Student: The target is an alpha/beta fold hydrolase from a Chloroflexota bacterium. Its site poses a mixed problem: a strand with oily side chains and a backbone open to pairing, flanked by helices that carry both greasy and charged residues. A binder has to bury oil without stranding charge. These are the sequences.
Target: MAVQFPSFESRTVTVDGINIHYVCGGSGPPLVLVHGLGSSAAVEFYYNLEPLAAHHRVLAIDLPGFGKSDKPVLKYTIDLFVKAVRDLMACEGLERAAVMGVSMGGRVALGLALDSPEMVERLVLACDG
Starting minibinder, 63 residues: MRREREIHVRLRGRRPRMEAFLLDILEAVEDPDIKEKIRDAIERVSSSPGDVVVAELVLRFRD

Backbone model:
Amino acid sequence: MAVQFPSFESRTVTVDGINIHYVCGGSGPPLVLVHGLGSSAAVEFYYNLEPLAAHHRVLAIDLPGFGKSDKPVLKYTIDLFVKAVRDLMACEGLERAAVMGVSMGGRVALGLALDSPEMVERLVLACDG
Amino acid sequence: MRREREIHVRLRGRRPRMEAFLLDILEAVEDPDIKEKIRDAIERVSSSPGDVVVAELVLRFRD
């Protein structure tokens, strides 16, 4: 992680018995990044993490079932992913953030805004996936 | 009484992917004012020139 993303470190938080991995780095307005289906924080945002960290406090989640997060046998739904993002934000003390999502991650980001509008500053959605 | 909240949304992608995305969320959303914003965004995306489209919309929420 540090060799490819020198401004970032890996962290893990346990939410509802699931260990959620994420990477965090940078300072400034908070920005949460949500990857698409079959991807991960480091893979989806490989070219974006360091540039974004120059101007934001960046958190990029590995959704449950993906990347370095736990992969329990259960039904993976948009609601599950929204809850994971919401709970991660709470654990990091992020009351409100801009949220960027790619493909399925965009649907998750929008779901968060619909369910908890007070937690979302703005949305950036990349629908290429 | 709670104040109204605005969330600015910027979408970017290839037209068919954006149309599919917006149609999916249109079916999932219950709020008629938000549905109308999504319908307006679909129309703008469908009529935009080019293969990659950028669209913006503003979602307003009541307490």
């Amino acid at each position: 992680m540090a060799v490819q993303f020198p401004s970032f470190e890996s962290r893990t938080v346990t939410v509802d018995g699931i260990n959620i991995h994420y990477v965090c780095g940078g300072s400034g307005p908070p920005l949460v990044l949500v990857h698409g289906l079959g991807s991960s924080a480091a893979v989806e945002f490989y070219y974006n993490l360091e540039p974004l960290a120059a101007h934001h406090r960046v958190l990029a989640i590995d959704l449950p079932g993906f990347g370095k997060s736990d992969k329990p046998v259960l039904k993976y739904t948009i609601d599950l992913f929204v809850k994971a993002v919401r709970d991660l934000m709470a654990c990091e003390g992020l009351e409100r953030a801009a949220v960027m999502g790619v493909s399925m991650g965009g649907r998750v980001a929008l779901g968060l805004a619909l369910d908890s509008p007070e937690m979302v500053e703005r949305l950036v959605l990349a629908c290429d996936g | 009484m709670r104040r109204e909240r605005e969330i600015h949304v910027r979408l970017r992608g290839r037209r068919p992917r954006m149309e599919a995305f917006l149609l999916d969320i249109l079916e999932a959303v219950e709020d008629p004012d938000i549905k109308e914003k999504i319908r307006d965004a679909i129309e703008r995306v469908s009529s935009s020139p080019g293969d990659v489209v950028v669209a913006e919309l503003v979602l307003r929420f009541r307490d």
How does the starting design meet the site?

Tutor: Its first strand, residues 5 to 14, pairs through the backbone with the target's strand from Arg122 to Cys127. Binder Ile7, Val9 and Leu11 pack on that strand, while Phe21 and Asp24 on the first helix meet the target's Arg107. Structures and binding effects alike are computed estimates, and no experiment has tested them.

Student: Trial 1 is V9L + R10Y + I25Y. Val9 packs on the target's Leu123 and Leu125, Arg10 pairs with the same two through its backbone, and Ile25 packs on Leu110. Is the variant a gain or a loss for binding, in your view?

Tutor: Seemingly a loss, and a large one by prediction; the starting design stays the running best. The model finds no dependable placement for the variant, so there are no new contacts to explain the result. Larger side chains at all three positions may simply be hard to fit.

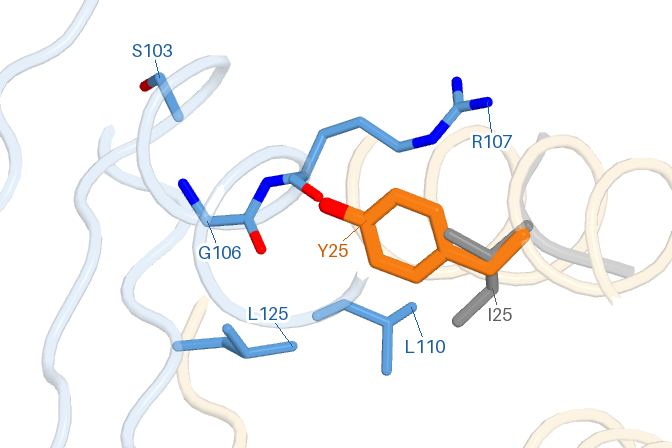
Close-up of I25Y, old side chain gray and new one orange, with the target's Ser103, Gly106, Arg107, Leu110 and Leu125 in blue. Dashes in these pictures mark polar contacts in a single prediction; the text goes by what most predictions agree on, which may be fewer bonds.

Student: Trial 2 is V9A + M18K + L59R. Val9 sits on the target's Leu123 and Leu125, Met18 packs on Cys127, and Leu59 only grazes Leu110. Does this affect how the binder binds?

Tutor: It seems to: predicted binding weakens greatly, and the running best is unchanged. Again the modelled pose is unreliable. Plausibly, the trio costs too much oil, since alanine shrinks one greasy contact and the other two mutations bring in positive charge.

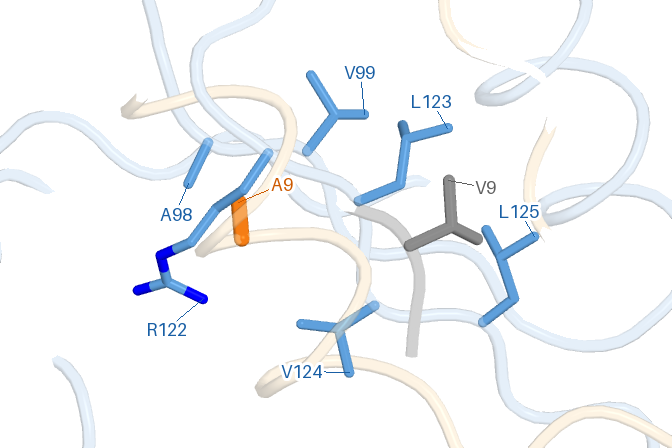
Close-up of V9A, laid onto the earlier design's pose, with the target's Ala98, Val99, Arg122, Leu123, Val124 and Leu125.

Student: Trial 3 is R12K + M18A + F61V. Arg12 pairs through its backbone with the target's Leu125 and Cys127, Met18 packs on Cys127, and Phe61 packs on Leu114 and Pro117. Is the target bound more firmly than by the running best?

Tutor: Yes, more firmly, by prediction, so all three mutations carry forward. Lys12 keeps the backbone pairing, Val61 keeps both its contacts, and Ala18 hardly reaches Cys127. Elsewhere, Arg5's side chain now hydrogen-bonds to the backbone of the target's Pro117 and Val120, though it leaves Glu118. Smaller side chains seem tolerated here, but the trial can't say which mutation helps.

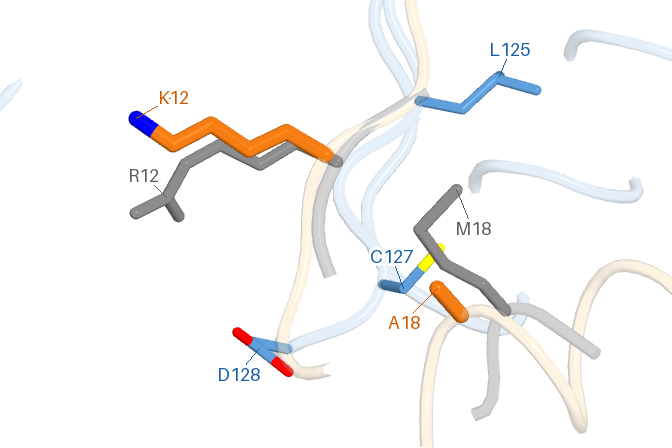
Close-up of R12K and M18A with the target's Leu125, Cys127 and Asp128.

Student: Trial 4 is K12V + R14Y + R17A. Lys12 pairs with the target's Leu125 and Cys127, Arg14's backbone hydrogen-bonds to Asp128, and Arg17 packs on Cys127. Gain or loss?

Tutor: Seemingly neither; the prediction is a wash, and the running best stays. Val12 keeps the pairing and adds contact with the target's Ala126, and Ala17 touches Cys127 and Asp128. Against that, Tyr14 loses the bond to Asp128. Gains and losses may roughly cancel.

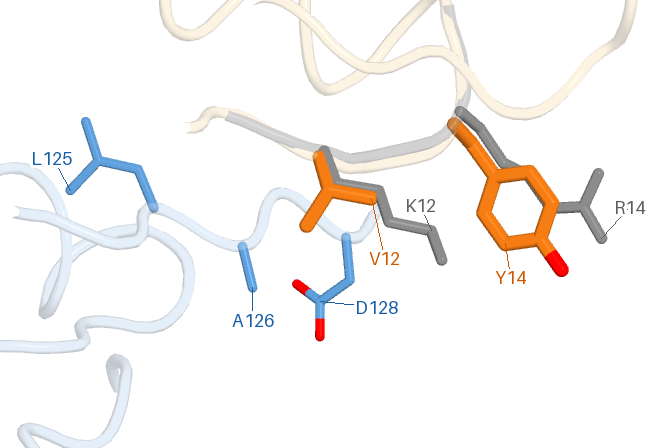
Close-up of K12V and R14Y with the target's Leu125, Ala126 and Asp128.

Student: Trial 5 is a single mutation, R5Y. Arg5's side chain bonds to the backbone of the target's Pro117 and Val120 and packs on Pro117, but it lies close to another positive charge, the target's Arg96. Does the swap affect binding?

Tutor: It seems to: binding is predicted to improve, and Tyr5 joins the running best. It gives up those hydrogen bonds and packs on the target's Pro117 and Glu118. The likely reason is that an uncharged aromatic ring suits the proline and ends the repulsion with Arg96.

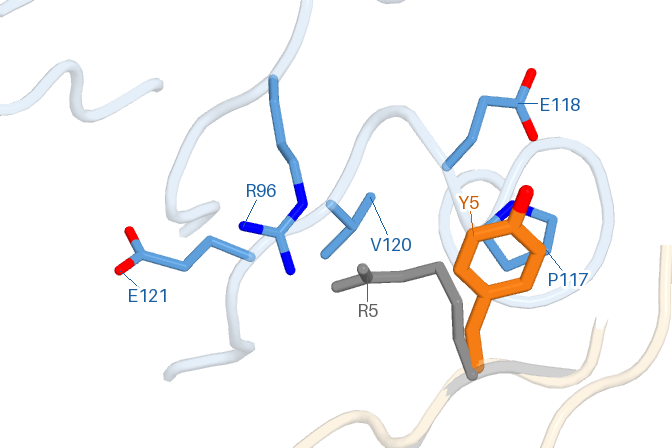
Close-up of R5Y with the target's Arg96, Pro117, Glu118, Val120 and Glu121.

Student: Trial 6 is L11I + F21Y + I25M. Leu11 packs on the target's Leu125 and Cys127; Phe21 on Gly106, Arg107, Leu125 and Cys127; Ile25 on Arg107 and Leu110. Does the variant hold the target more firmly?

Tutor: No, far less firmly, by prediction; the running best stands. Ile11 loses Cys127, while Met25 trades Arg107 for Leu125. Tyr21 even gains hydrogen bonds to the backbone of the target's Ser103 and Arg107. Those contacts don't account for so large a drop.

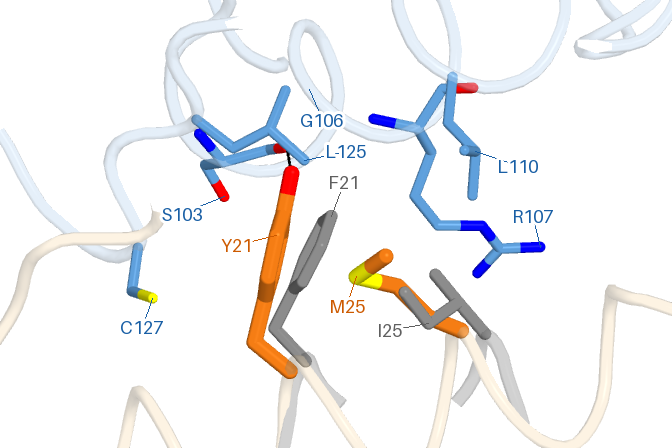
Close-up of F21Y and I25M with the target's Ser103, Gly106, Arg107, Leu110, Leu125 and Cys127.

Student: Trial 7 is G13K + R17M + F21L. Gly13 lies just within reach of the target's Cys127 and Asp128, Arg17 packs on Cys127, and Phe21 covers Gly106, Arg107, Leu125 and Cys127. A gain or a loss?

Tutor: Seemingly a loss, and a heavy one in the prediction, so nothing carries forward. The variant has no trustworthy pose, which leaves the cause open. A bulky lysine replacing glycine is one possible culprit.

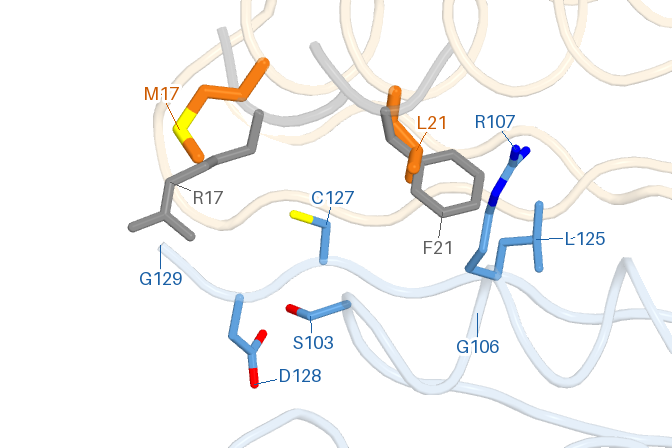
Close-up of F21L and R17M with the target's Ser103, Gly106, Arg107, Leu125, Cys127, Asp128 and Gly129.

Student: Trial 8 is H8P alone. His8 pairs through its backbone with the target's Leu123. Does proline there change binding?

Tutor: It doesn't appear to; the predicted result is about level, and His8 stays. Pro8 keeps the modelled backbone bond to Leu123 and also packs on the target's Arg122. With the pairing intact, the histidine side chain seems to matter little.

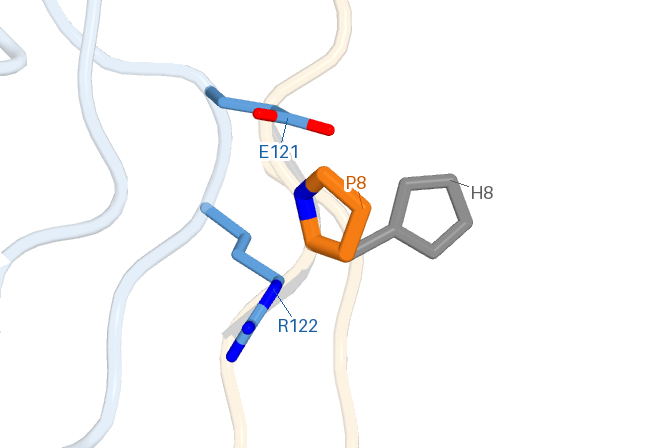
Close-up of H8P with the target's Glu121 and Arg122.

Student: Trial 9 is Y5R + A18M + V61F. Tyr5 packs on the target's Pro117 and Glu118, Ala18 scarcely meets Cys127, and Val61 packs on Leu114 and Pro117. Is the target held more firmly than by the running best?

Tutor: No, much less firmly, by prediction, and the running best remains. Met18 gains Cys127 and Phe61 keeps its contacts, but Arg5 loses its packing and again sits near the target's Arg96. That returning repulsion probably contributes, though three mutations share the result.

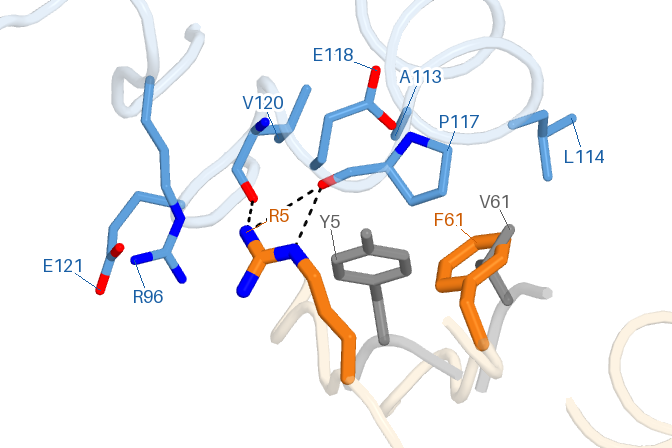
Close-up of Y5R and V61F with the target's Arg96, Ala113, Leu114, Pro117, Glu118, Val120 and Glu121.

Student: Trial 10 is Y5Q alone, at the same tyrosine on the target's Pro117 and Glu118. Gain or loss?

Tutor: Seemingly a loss, a plain one by prediction, so Tyr5 stays. Gln5 touches the same two residues and brings no charge. This suggests that the aromatic ring itself counts, beyond the removal of arginine's charge.

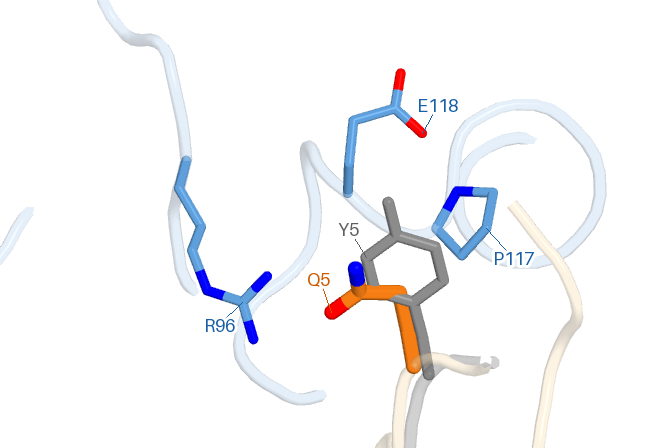
Close-up of Y5Q with the target's Arg96, Pro117 and Glu118.

Student: Trial 11 is I7M + R14H + F21I. Ile7 packs on the target's Ala113, Pro117 and Leu123; Arg14 packs on Asp128 and bonds to it through its backbone; Phe21 covers Gly106, Arg107, Leu125 and Cys127. Does this affect binding?

Tutor: It seems to: predicted binding weakens sharply, and the running best holds. Met7 keeps its contacts and adds Val120, but His14 loses Asp128 and Ile21 retains only Cys127. The shrunken contact at position 21 is a reasonable suspect, not a proven one.

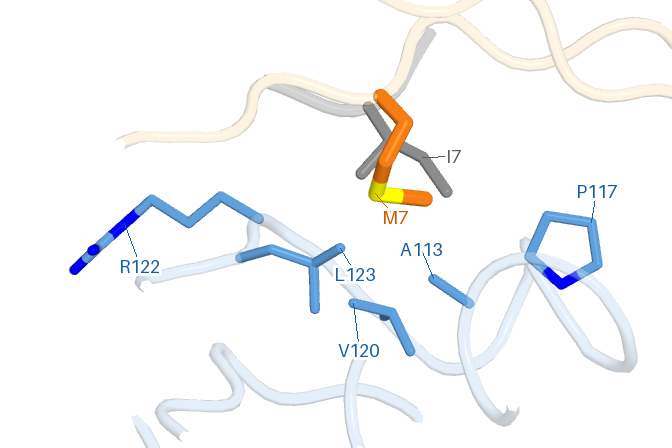
Close-up of I7M with the target's Ala113, Pro117, Val120, Arg122 and Leu123.

Student: Trial 12 is Y5F + I7M + L11M. Tyr5 packs on the target's Pro117 and Glu118, Ile7 on Ala113, Pro117 and Leu123, and Leu11 on Leu125 and Cys127. Is the grip firmer?

Tutor: No, far weaker, by prediction; none of it is kept. With no reliable pose, the contacts can't tell us why. Two flexible methionines in the strand may be part of it, but Phe5 gets no fair test here.

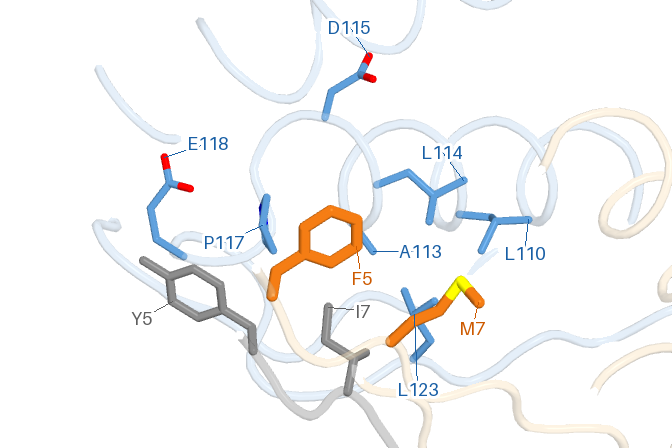
Close-up of I7M and Y5F, laid onto the earlier design's pose, with the target's Leu110, Ala113, Leu114, Asp115, Pro117, Glu118 and Leu123.

Student: Trial 13 is R10V + R14E + F21L. Arg10 pairs with the target's Leu123 and Leu125, Arg14 meets Asp128, and Phe21 covers Gly106, Arg107, Leu125 and Cys127. A gain or a loss?

Tutor: Seemingly neither; binding is predicted to be about equal, and the running best stays. Val10 keeps the backbone pairing, Glu14 gives up Asp128, and Leu21 still packs on Arg107 and Cys127. Leucine's oily side chain may preserve enough of the phenylalanine's role.

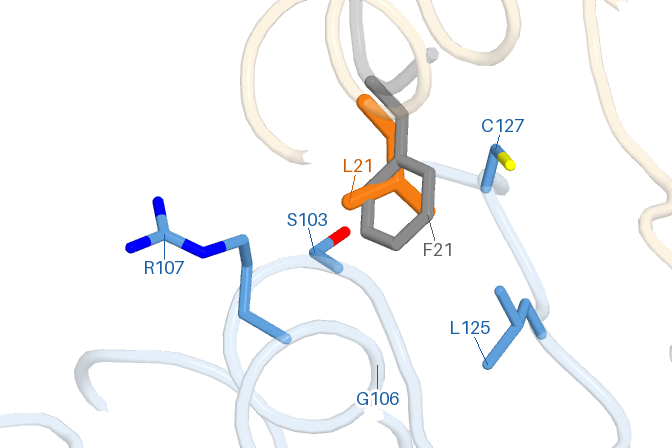
Close-up of F21L with the target's Ser103, Gly106, Arg107, Leu125 and Cys127.

Student: Trial 14 is I25A + E43A + D63N. Ile25 packs on the target's Arg107 and Leu110, Glu43 has no steady contact, and Asp63 sits near a like charge, the target's Glu118. Does binding change?

Tutor: It seems to: binding is predicted to improve, and all three mutations carry forward. Asn63 packs on the target's Pro117 and hydrogen-bonds to Glu118, while Ala25 only brushes Arg107 and Leu110. Removing the clash of negative charges is the likeliest help, though the trial doesn't isolate it.

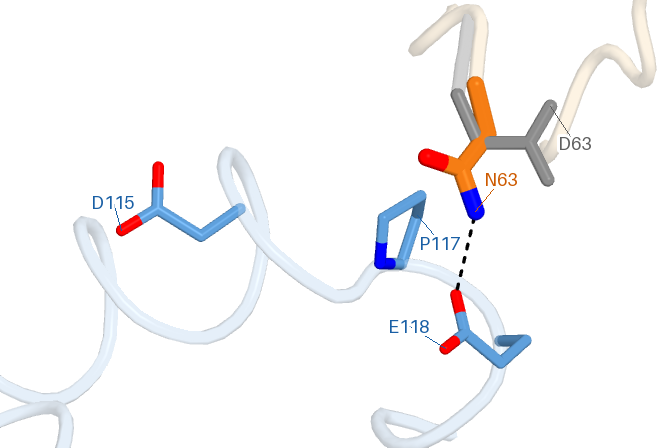
Close-up of D63N with the target's Asp115, Pro117 and Glu118.

Student: Trial 15 is I7V + R10I + A25W. Ile7 packs on the target's Ala113, Pro117, Val120 and Leu123, Arg10 pairs with Leu123 and Leu125, and Ala25 lightly touches Arg107 and Leu110. Does the variant bind more firmly?

Tutor: No, less firmly, by prediction, and the running best is unchanged. Ile10 keeps the pairing and Trp25 packs on Leu110, but Val7 keeps only Leu123. Valine's smaller side chain probably fills less of the greasy patch.

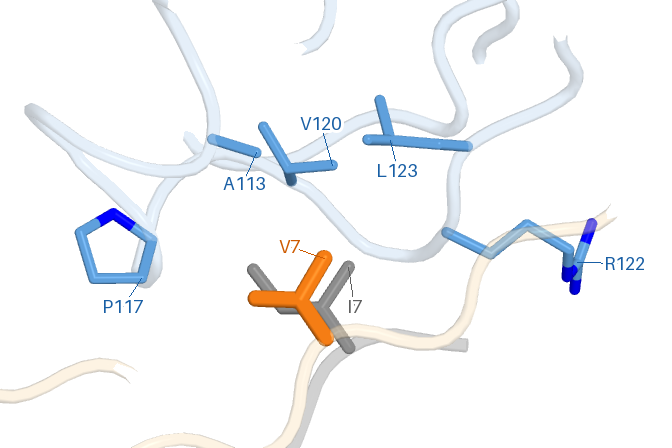
Close-up of I7V with the target's Ala113, Pro117, Val120, Arg122 and Leu123.

Student: Trial 16 is Y5K + K12L + R17M. Tyr5 packs on the target's Pro117 and Glu118, Lys12 pairs with Leu125 and Cys127, and Arg17 packs on Cys127 and Asp128. Gain or loss?

Tutor: Seemingly a loss, of plain size in the prediction; the running best stays. Leu12 adds Ala126 and Met17 adds Gly129, yet Lys5 puts positive charge near the target's Arg96, and Asn63 loses its bond to Glu118. The charge at position 5 is a likely contributor.

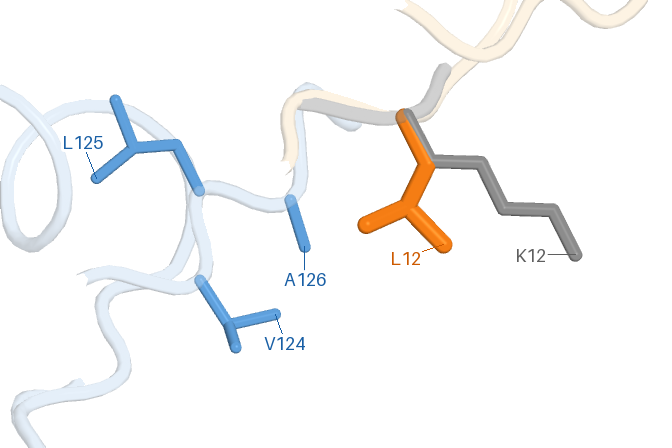
Close-up of K12L with the target's Val124, Leu125 and Ala126.

Student: Trial 17 is V9M + R17F + A28N. Val9 packs on the target's Leu123 and Leu125, Arg17 on Cys127 and Asp128, and Ala28 just reaches Arg107. Does it affect binding?

Tutor: It doesn't appear to; the prediction is near level, so the running best stays. Met9 keeps both leucines, Phe17 adds Gly129, and Asn28 packs on Arg107. The extra contacts bring no predicted benefit, and nothing in them says why.

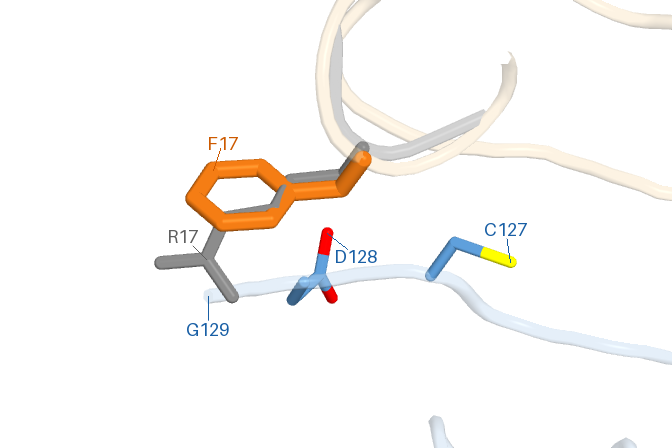
Close-up of R17F with the target's Cys127, Asp128 and Gly129.

Student: Trial 18 is R10K + K12M + A25Y. Arg10 and Lys12 pair through their backbones with the target's strand, at Leu123, Leu125 and Cys127, and Ala25 barely meets Arg107 and Leu110. Is the hold firmer?

Tutor: No, less firm, by prediction; the running best survives. Both backbone pairings persist and Tyr25 packs on Arg107, Leu110 and Leu125, but Phe21 loses those same Arg107 and Leu125 contacts, plus Gly106. The bulky tyrosine may be crowding it out.

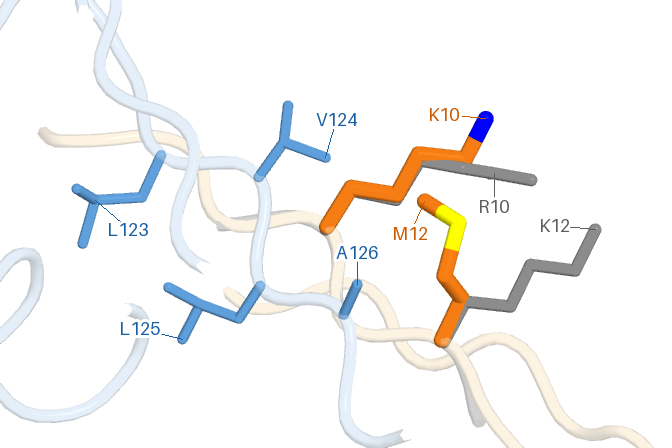
Close-up of K12M and R10K with the target's Leu123, Val124, Leu125 and Ala126.

Student: That is the last trial. Which design stands as the overall best?

Tutor: The one from trial 14, predicted to bind far better than the start. It carries R5Y + R12K + M18A + I25A + E43A + F61V + D63N.
Final design: MRREYEIHVRLKGRRPRAEAFLLDALEAVEDPDIKEKIRDAIARVSSSPGDVVVAELVLRVRN

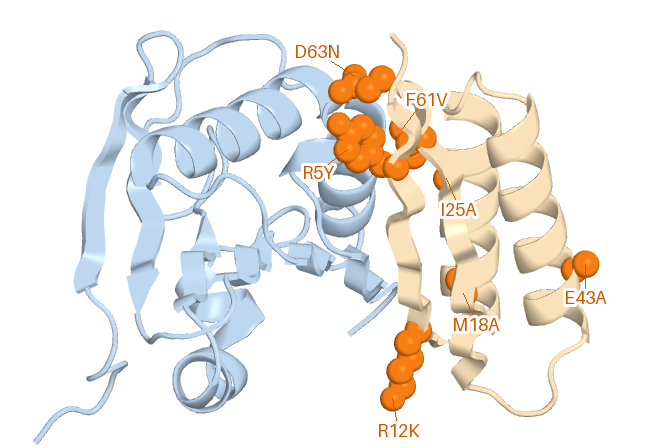
The whole final complex, target pale blue and binder pale orange, with the side chains that differ from the start as orange spheres.

Student: So what does this target want from a binder?

Tutor: The predictions favor a strand that pairs with the target's Leu123, Leu125 and Cys127 through its backbone. At positions 8, 10 and 12 that pairing survives many side chains, though survival alone doesn't guarantee equal binding. Positions 7 and 11 favor the original isoleucine and leucine: every variant there does worse, always in company. Position 9 wants an oily side chain; methionine passes, while leucine and alanine fall in mixed trials.

Position 5 gives the clearest lesson: tyrosine beats arginine and glutamine in single swaps, so put an aromatic ring by Pro117 and keep positive charge away from Arg96. At position 63, near Glu118, neutral asparagine looks better than aspartate. Position 21 favors a large oily residue, with phenylalanine the safe choice and leucine sometimes tolerated. Small residues at 18 and 25 accompany the gains, and bulkier ones there accompany losses, but no trial isolates either. Above all, avoid counting contacts as success: several variants gain them and are still predicted to bind no better, or worse.